Designing a Minibinder Against an EFG Domain Protein

The target is an elongation factor EFG domain-containing protein from Gammaproteobacteria.

Target sequence: MDSKEVAFVNAGRKAFLDAVSNAKPLVLEPMVDLEIAVPADSMGDITGDLSSRRGRVASTDAASGGRMVISGQAPLAEMGDYQSRLKSVTGGEGSYTMEFAGYEPAPAAVQKSLMASFEHPEDE

Starting binder sequence: GALDYKIKVYDDDGNLLLTIDVIDGKEDVNIVNPSSLDSEDYYVEVYFYDPNGIEYLLVFDFRR

The two are predicted to dock like this:
């Protein structure tokens, strides 16, 4: 590793440590675009569940066979259990796709939770 | 006790110069474009992970 590489490594490490030390840096969280296809009877449960995950509905469209397609967006952090949840709510009839949509500032509560996970377990 | 994070260093044109993966305190450096490295004209993305593995991003601009 030459001296330029060491300098860049140290700058990055310093930036990360500065962010952690300040406990208030602008933390960006990943957002995902969602397309959710469900029976119409499940619509209220799905939109309510999405709202509980800090998500939002961009549009809803009717599809054939009494189904609805919901287009929305939510933080990736809230989607870890979504496959299991969707299956449960829709009796196995729901499906979805998820696509990375970029980074947005995380809420203060999320940033506080992340900073708590960096507490000093022991050695520096 | 080591925090897991990944660092990406870019030049002022947005080209990736190198990445550093830090897992359990071990740095794994991958140099993508070593002949283009400048000491002061770069910006840095720091990706770090919560306990569930969700990747969060910090951006630092070291360009003059």
């Amino acid at each position: 590793m030459d001296s330029k590489e060491v300098a860049f490594v140290n700058a990055g490490r310093k930036a990360f440590l500065d962010a952690v030390s300040n406990a208030k840096p602008l933390v960006l969280e990943p957002m995902v675009d969602l397309e959710i296809a469900v029976p119409a009877d499940s619509m209220g449960d799905i939109t309510g569940d999405l709202s509980s995950r800090r998500g939002r509905v961009a549009s809803t469209d009717a599809a054939s066979g009494g189904r609805m397609v919901i287009s929305g967006q939510a933080p990736l952090a809230e989607m870890g259990d979504y496959q299991s949840r969707l299956k449960s709510v829709t009796g196995g009839e729901g499906s979805y796709t998820m696509e990375f949509a970029g980074y947005e500032p995380a809420p203060a509560a999320v940033q506080k939770s992340l900073m708590a996970s960096f507490e000093h377990p022991e050695d520096e | 006790g080591a925090l897991d994070y990944k660092i990406k260093v870019y030049d002022d044109d947005g080209n990736l110069l190198l990445t550093i993966d830090v897992i359990d305190g071990k740095e794994d450096v991958n140099i993508v474009n070593p002949s283009s490295l400048d000491s002061e004209d770069y910006y840095v993305e720091v990706y770090f992970y919560d306990p569930n593995g969700i990747e969060y991003l910090l951006v630092f601009d070291f360009r003059r």

All structures and binding effects here are computed, not measured, and may be mistaken.

1. What happens on mutating binder phenylalanine 62 to glutamine? The starting design is the reference until a variant outranks it. It cannot be placed confidently on the target, so Phe62, in the fifth strand, has no reliable contacts. Result: The variant ranks about the same and is not kept. Its placement is just as uncertain, leaving no contacts to interpret.

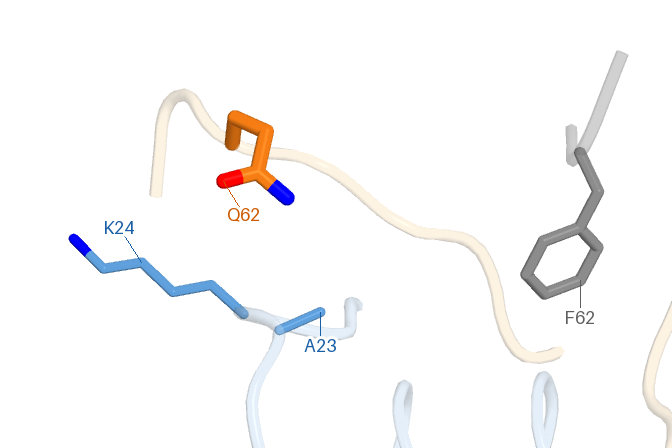
Phenylalanine 62 to glutamine, with the old binder laid onto the new pose, the old side chain in gray, the new one in orange, and target Ala23 and Lys24 in blue. In every panel, a dashed line is a polar contact in that particular model; the description keeps to bonds found in a majority of the models.

2. How does mutating isoleucine 54 to phenylalanine affect the binder? Ile54 lies early in the same strand, with no dependable target partners. Result: The variant ranks worse, and Ile54 stays. With neither design settling convincingly on the target, the cause is unclear.

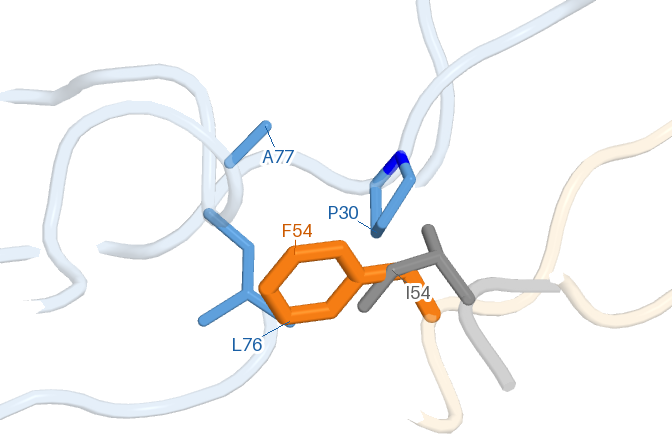
Isoleucine 54 to phenylalanine, beside target Pro30, Leu76 and Ala77.

3. What follows from mutating binder tyrosine 56 to aspartate? The contacts of this fifth-strand residue are likewise uncertain. Result: The mutation is predicted to diminish binding and is dropped. Aspartate generally suits strands less well than tyrosine, but there is still no trustworthy complex to explain the loss.

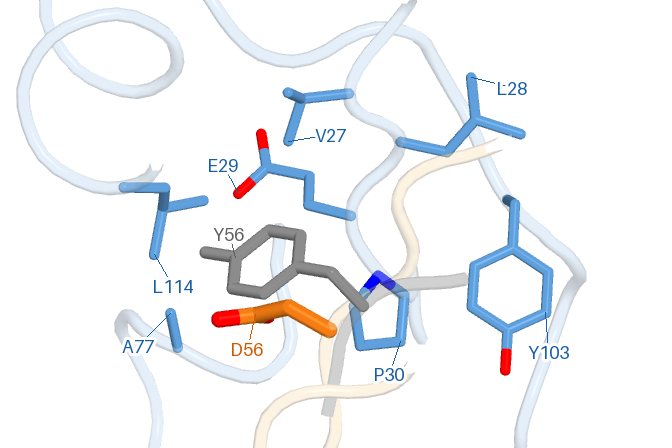
Tyrosine 56 to aspartate, among target residues including Glu29, Pro30 and Leu114.

4. What is the effect of mutating binder leucine 58 to methionine? Leu58 sits midway along the fifth strand, again without reliable contacts. Result: The variant ranks better and becomes the reference. The binder now has a confident placement, with Met58 against target Pro25, Val27, Met115 and Phe118. Methionine is longer and more flexible than branched leucine, which probably helps it fit this hydrophobic patch.

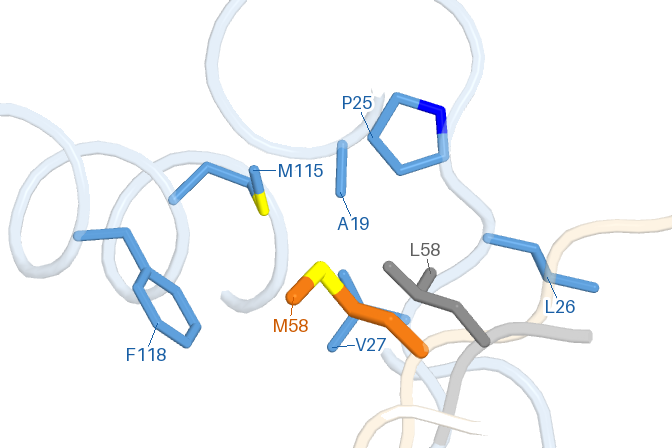
Leucine 58 to methionine, with target residues including Pro25, Val27, Met115 and Phe118.

5. How does the binder fare on mutating phenylalanine 62 to tyrosine? In the reference, Phe62 rests against target Ala15. Result: The mutation is expected to enhance affinity, and it joins Met58 in the reference. Tyr62 lies against target Ala19 instead. The added hydroxyl may favor a different seating of the ring, though this small change in contacts does not establish the reason.

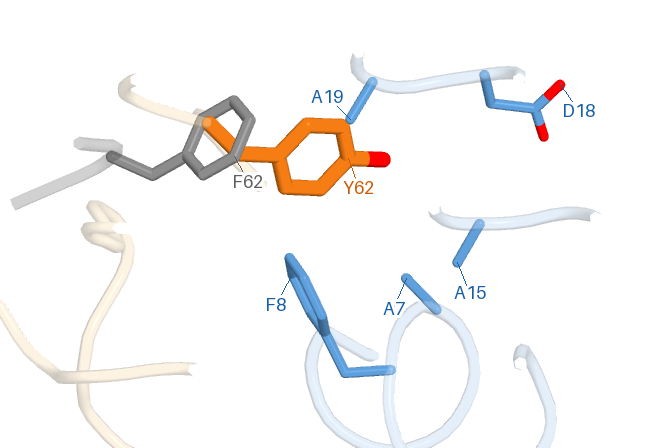
Phenylalanine 62 to tyrosine, near target Ala7, Phe8, Ala15, Asp18 and Ala19.

6. What does mutating binder valine 29 to isoleucine do? Val29, in the third strand, only grazes target Val9. Result: The change is predicted to be tolerated, ranking about level with the reference, which keeps Val29. Isoleucine's extra carbon makes fuller contact with target Val9, apparently too small a gain to matter.

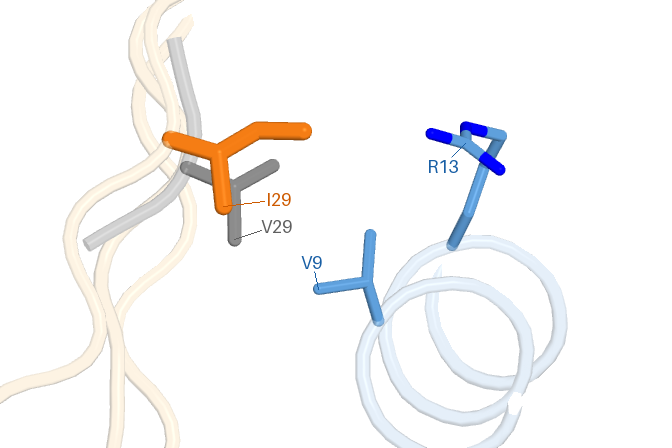
Valine 29 to isoleucine, beside target Val9 and Arg13.

7. With Tyr62 in place, what comes of mutating binder methionine 58 to leucine? Met58 contacts target Pro25, Val27, Met115 and Phe118. Result: The variant ranks far worse, so Met58 remains. Leucine keeps target Pro25 and Met115 and picks up Phe16, but loses Val27 and Phe118. Together with variant 4, this suggests that the patch calls for methionine's reach and shape as well as its hydrophobicity.

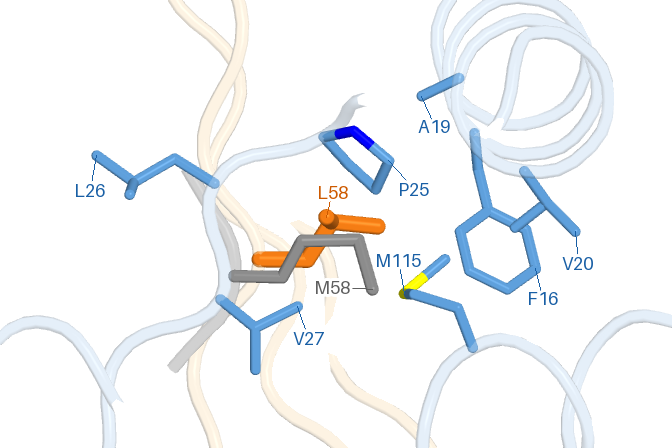
Methionine 58 to leucine, among target residues including Phe16, Pro25, Val27 and Met115.

8. How does mutating binder phenylalanine 60 to aspartate turn out? From the fifth strand, Phe60 presses against target Phe16, Ala19, Ala23 and Pro25. Result: The mutation is predicted to be severely damaging and is discarded. Asp60 merely brushes target Ala19, Ala23, Lys24 and Pro25. Although binder Val44 gains target Ala15, the fifth strand loosens: Glu55 loses its backbone hydrogen bond to target Tyr103, Tyr56 leaves target Pro30, and Met58 leaves target Val27. A short, charged side chain probably cannot cover this nonpolar surface and is costly to remove from water.

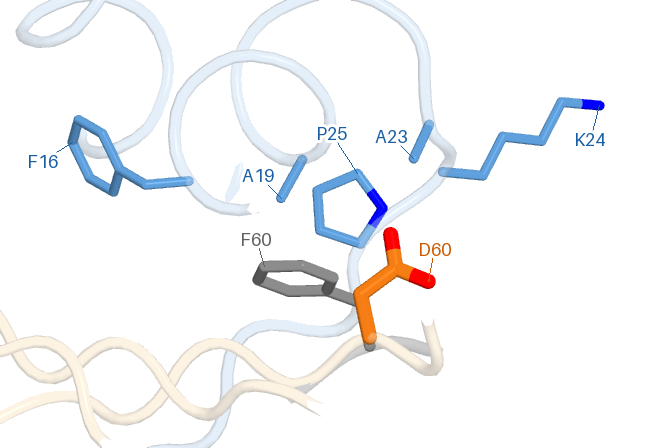
Phenylalanine 60 to aspartate, with target Phe16, Ala19, Ala23, Lys24 and Pro25.

9. What about mutating binder phenylalanine 60 to arginine? The ring being replaced again covers target Phe16, Ala19, Ala23 and Pro25. Result: This is expected to reduce affinity sharply, and Phe60 is retained. Arg60 forms a salt bridge with target Asp18, while binder Ile7 gains target Gly12 and binder Leu18 and Ile20 gain target Val9. However, binder Phe48 and Met58 lose target Leu114 and Phe118, respectively, and the hydrogen bond from Glu55's backbone to target Tyr103 disappears. Both charges fare badly here, pointing to lost hydrophobic packing as the likely cause.

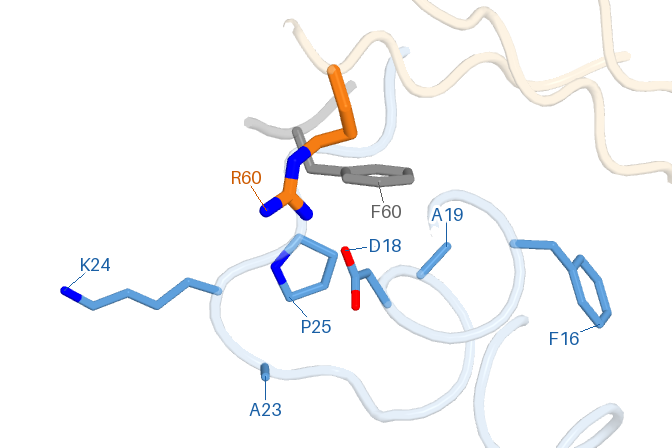
Phenylalanine 60 to arginine, with target residues including Phe16, Asp18, Ala19 and Pro25.

10. What happens on mutating binder leucine 37 to phenylalanine? Leu37, in a loop, makes glancing contact with target Lys4. Result: The ranking is essentially unchanged, and the reference stands. Phe37 settles against target Phe8, but a ring on a potentially mobile loop may add little to the interface.

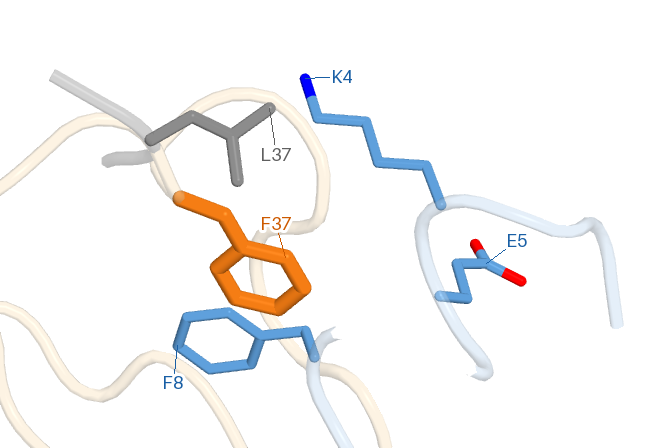
Leucine 37 to phenylalanine, near target Lys4, Glu5 and Phe8.

11. What is the effect of mutating binder glycine 25 to aspartate? This loop glycine has no lasting contact with the target. Result: The mutation is predicted to boost binding and enters the reference alongside Met58 and Tyr62. Asp25 lies against target Arg13. Elsewhere, binder Ile20 gains target Phe8, binder Tyr42 gains target Val6, and binder Glu27 hydrogen-bonds to the backbone of target Asn10, while Met58 loses target Val27. A negative charge near arginine plausibly helps, though no salt bridge is seen, and the benefit may also come from a less flexible loop or the wider repacking.

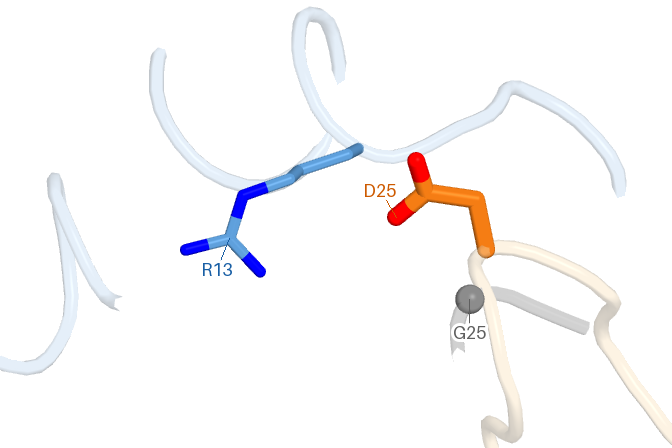
Glycine 25 to aspartate, beside target Arg13.

12. How does the binder now respond to mutating tyrosine 62 to phenylalanine? Tyr62 touches target Val6, Phe8 and Ala19 and hydrogen-bonds to the backbone of target Ala7. Result: The variant ranks worse, so Tyr62 stays. Without the hydroxyl, the ring moves to target Val20 and Ala23. Binder Tyr5 trades target Phe16 for Arg13, Met58 trades target Val20 for Val27, Phe60 gains target Phe16, and Glu27 loses its bond to target Asn10. The hydroxyl seems to help hold the ring by the target's N-terminal loop.

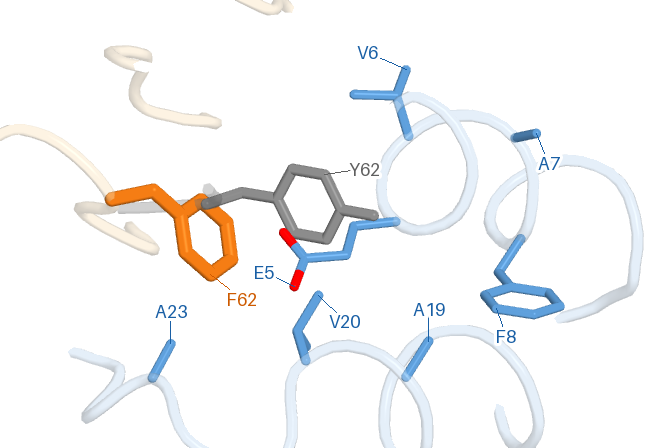
Tyrosine 62 to phenylalanine, with target residues including Val6, Ala7, Phe8, Val20 and Ala23.

13. What follows from mutating binder alanine 2 to isoleucine? Ala2, in the loop that opens the chain, has no consistent target partner. Result: Predicted binding is about the same, and the mutation is not adopted. Ile2 contacts target Ser117 and Phe118, and its backbone hydrogen-bonds to target Arg13 and to the backbone of Ser117. Binder Asp25 gains a salt bridge with target Arg13, and binder Tyr56 and Met58 reach target Val27. These gains may be offset as binder Phe48 loses target Val27 and Met58 loses target Phe118.

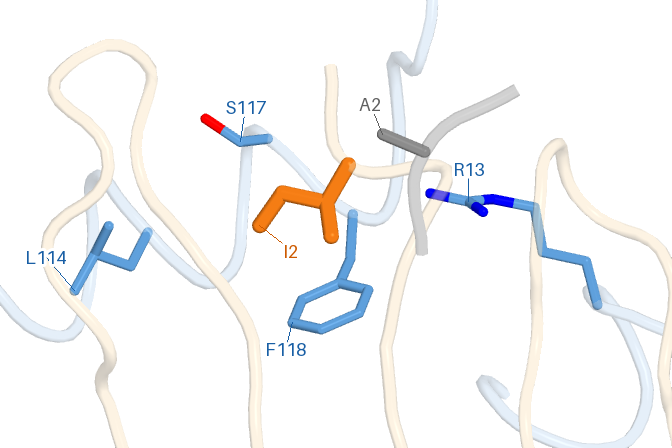
Alanine 2 to isoleucine, with the old binder laid onto the new pose, near target Arg13, Leu114, Ser117 and Phe118.

14. What does mutating binder glutamate 27 to leucine do? Glu27, in the third strand, touches target Asn10 and hydrogen-bonds to its backbone. Result: Leucine is predicted to be tolerated without benefit, so the reference keeps Glu27. Leu27 leans on target Val9, and binder Asp25 forms a salt bridge with target Arg13. Meanwhile, binder Val9 and Ile20 lose target Phe8, and Tyr62 loses its bond to target Ala7. The exchanges appear to balance, suggesting that neither lost hydrogen bond is indispensable.

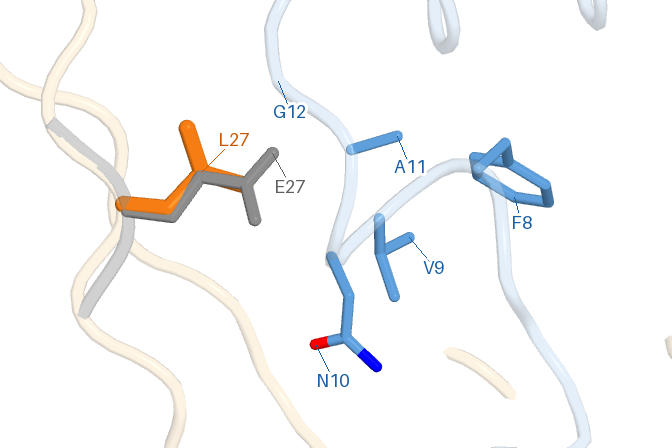
Glutamate 27 to leucine, beside target residues including Phe8, Val9 and Asn10.

15. How does mutating binder proline 51 to lysine turn out? Pro51, in the loop before the fifth strand, just skims target Glu124. Result: The variant ranks about level with the reference and is set aside. Despite their opposite charges, Lys51 forms no lasting contact with target Glu124, or with anything else on the target. It probably stays out in the solvent.

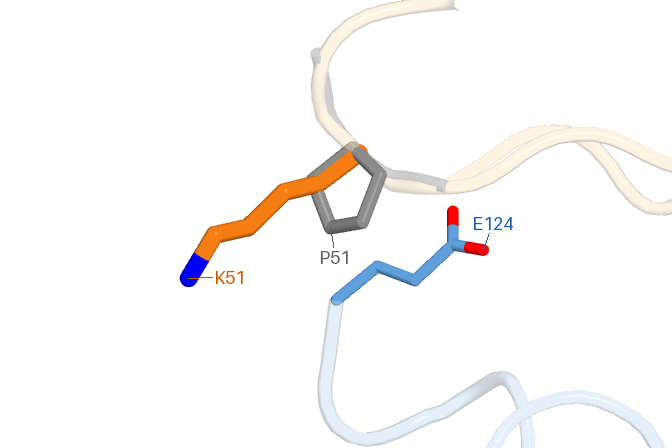
Proline 51 to lysine, near target Glu124.

16. What comes of mutating binder tyrosine 62 to valine? Tyr62 lies against target Val6, Phe8 and Ala19, with a hydrogen bond to the backbone of Ala7. Result: The mutation is expected to reduce affinity and is not carried forward. Val62 scarcely reaches target Phe8. Binder Met58 takes over target Val27 from Phe48, binder Arg64 loses target Glu5, and Glu27 loses its bond to target Asn10. Valine suits a strand but is probably too short to span the surface that tyrosine covers.

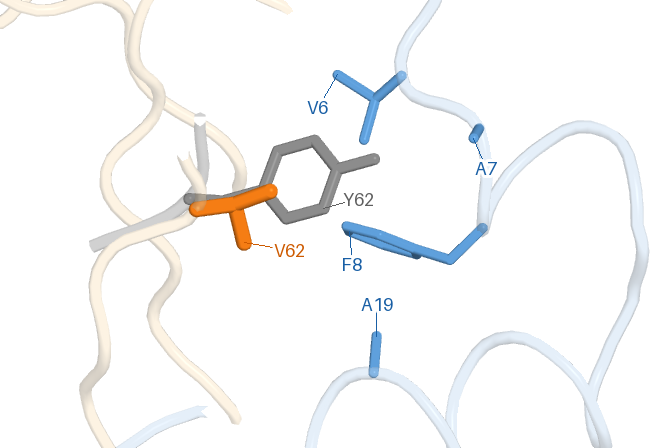
Tyrosine 62 to valine, with target Val6, Ala7, Phe8 and Ala19.

17. What happens on mutating binder isoleucine 20 to asparagine? Ile20, in the second strand, nestles against target Phe8 and Val9. Result: The change is predicted to be damaging, and Ile20 remains. Asn20 finds no stable partner, and the binder shifts on the target. Binder Tyr42 loses target Val6, while binder Glu27 and Tyr62 lose their bonds to target Asn10 and Ala7. A polar amide likely suits this hydrophobic stretch poorly, loosening the hold on the whole target loop.

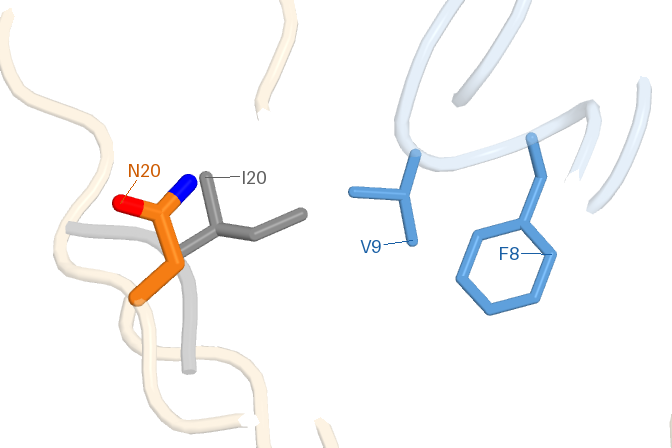
Isoleucine 20 to asparagine, beside target Phe8 and Val9.

18. What is the effect of mutating binder leucine 57 to phenylalanine? Leu57, in the fifth strand, touches target Leu28 and Tyr103 and shares a backbone-to-backbone hydrogen bond with Leu28. Result: The variant ranks far worse, leaving the reference unchanged. Phe57 keeps the same partners, so local contacts do not explain the drop. Farther away, binder Met58 trades target Val20 for Val27, Tyr42 loses target Val6, and Glu27 loses its bond to target Asn10. The bulkier ring may disturb how the rest of the binder sits.

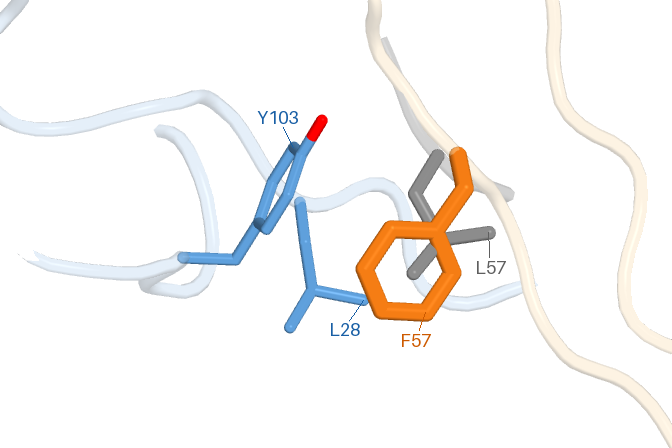
Leucine 57 to phenylalanine, beside target Leu28 and Tyr103.

The best design overall is variant 11, which combines leucine 58 to methionine, phenylalanine 62 to tyrosine and glycine 25 to aspartate. It ranks far better than the start, and its interface is predicted with confidence.

Final binder sequence: GALDYKIKVYDDDGNLLLTIDVIDDKEDVNIVNPSSLDSEDYYVEVYFYDPNGIEYLMVFDYRR

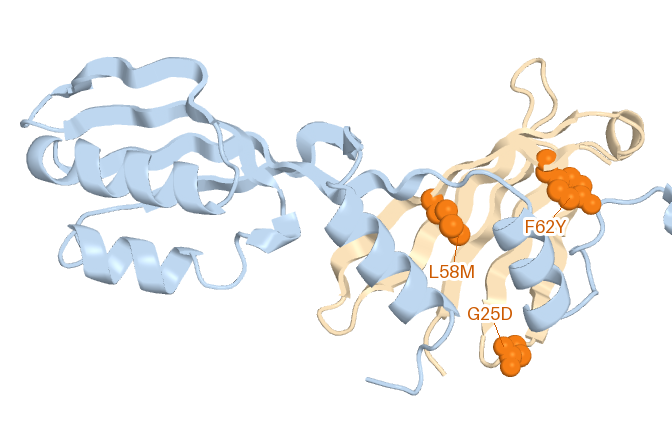
The final complex, with the target in pale blue, the binder in pale orange, and side chains that differ from the start as orange spheres.

Against this target, the predictions favor a binder whose fifth strand pairs with a target strand, the backbones of binder Leu57 and Val59 bonding to those of target Leu28 and Leu26. Along that binder strand, they favor flexible methionine at 58 for the patch around target Pro25, Met115 and Phe118, nonpolar phenylalanine at 60 for target Val20, Ala23 and Pro25, and tyrosine at 62 for the target loop from Val6 to Phe8. Beyond the strand, they favor hydrophobic isoleucine at 20 against target Phe8 and Val9, and aspartate at 25 beside target Arg13. They also support keeping binder Ile54 and Tyr56, which both meet target Pro30 in the final model, although these were tested only before the binder had a confident placement.

In the binder, the predictions disfavor a charge at 60, leucine at 58 and phenylalanine at 57 most strongly, followed by asparagine at 20 and phenylalanine or valine at 62. The mutations tried at 2, 27, 29, 37 and 51 make little difference even where they create new contacts, so added contact alone is a poor guide to predicted affinity.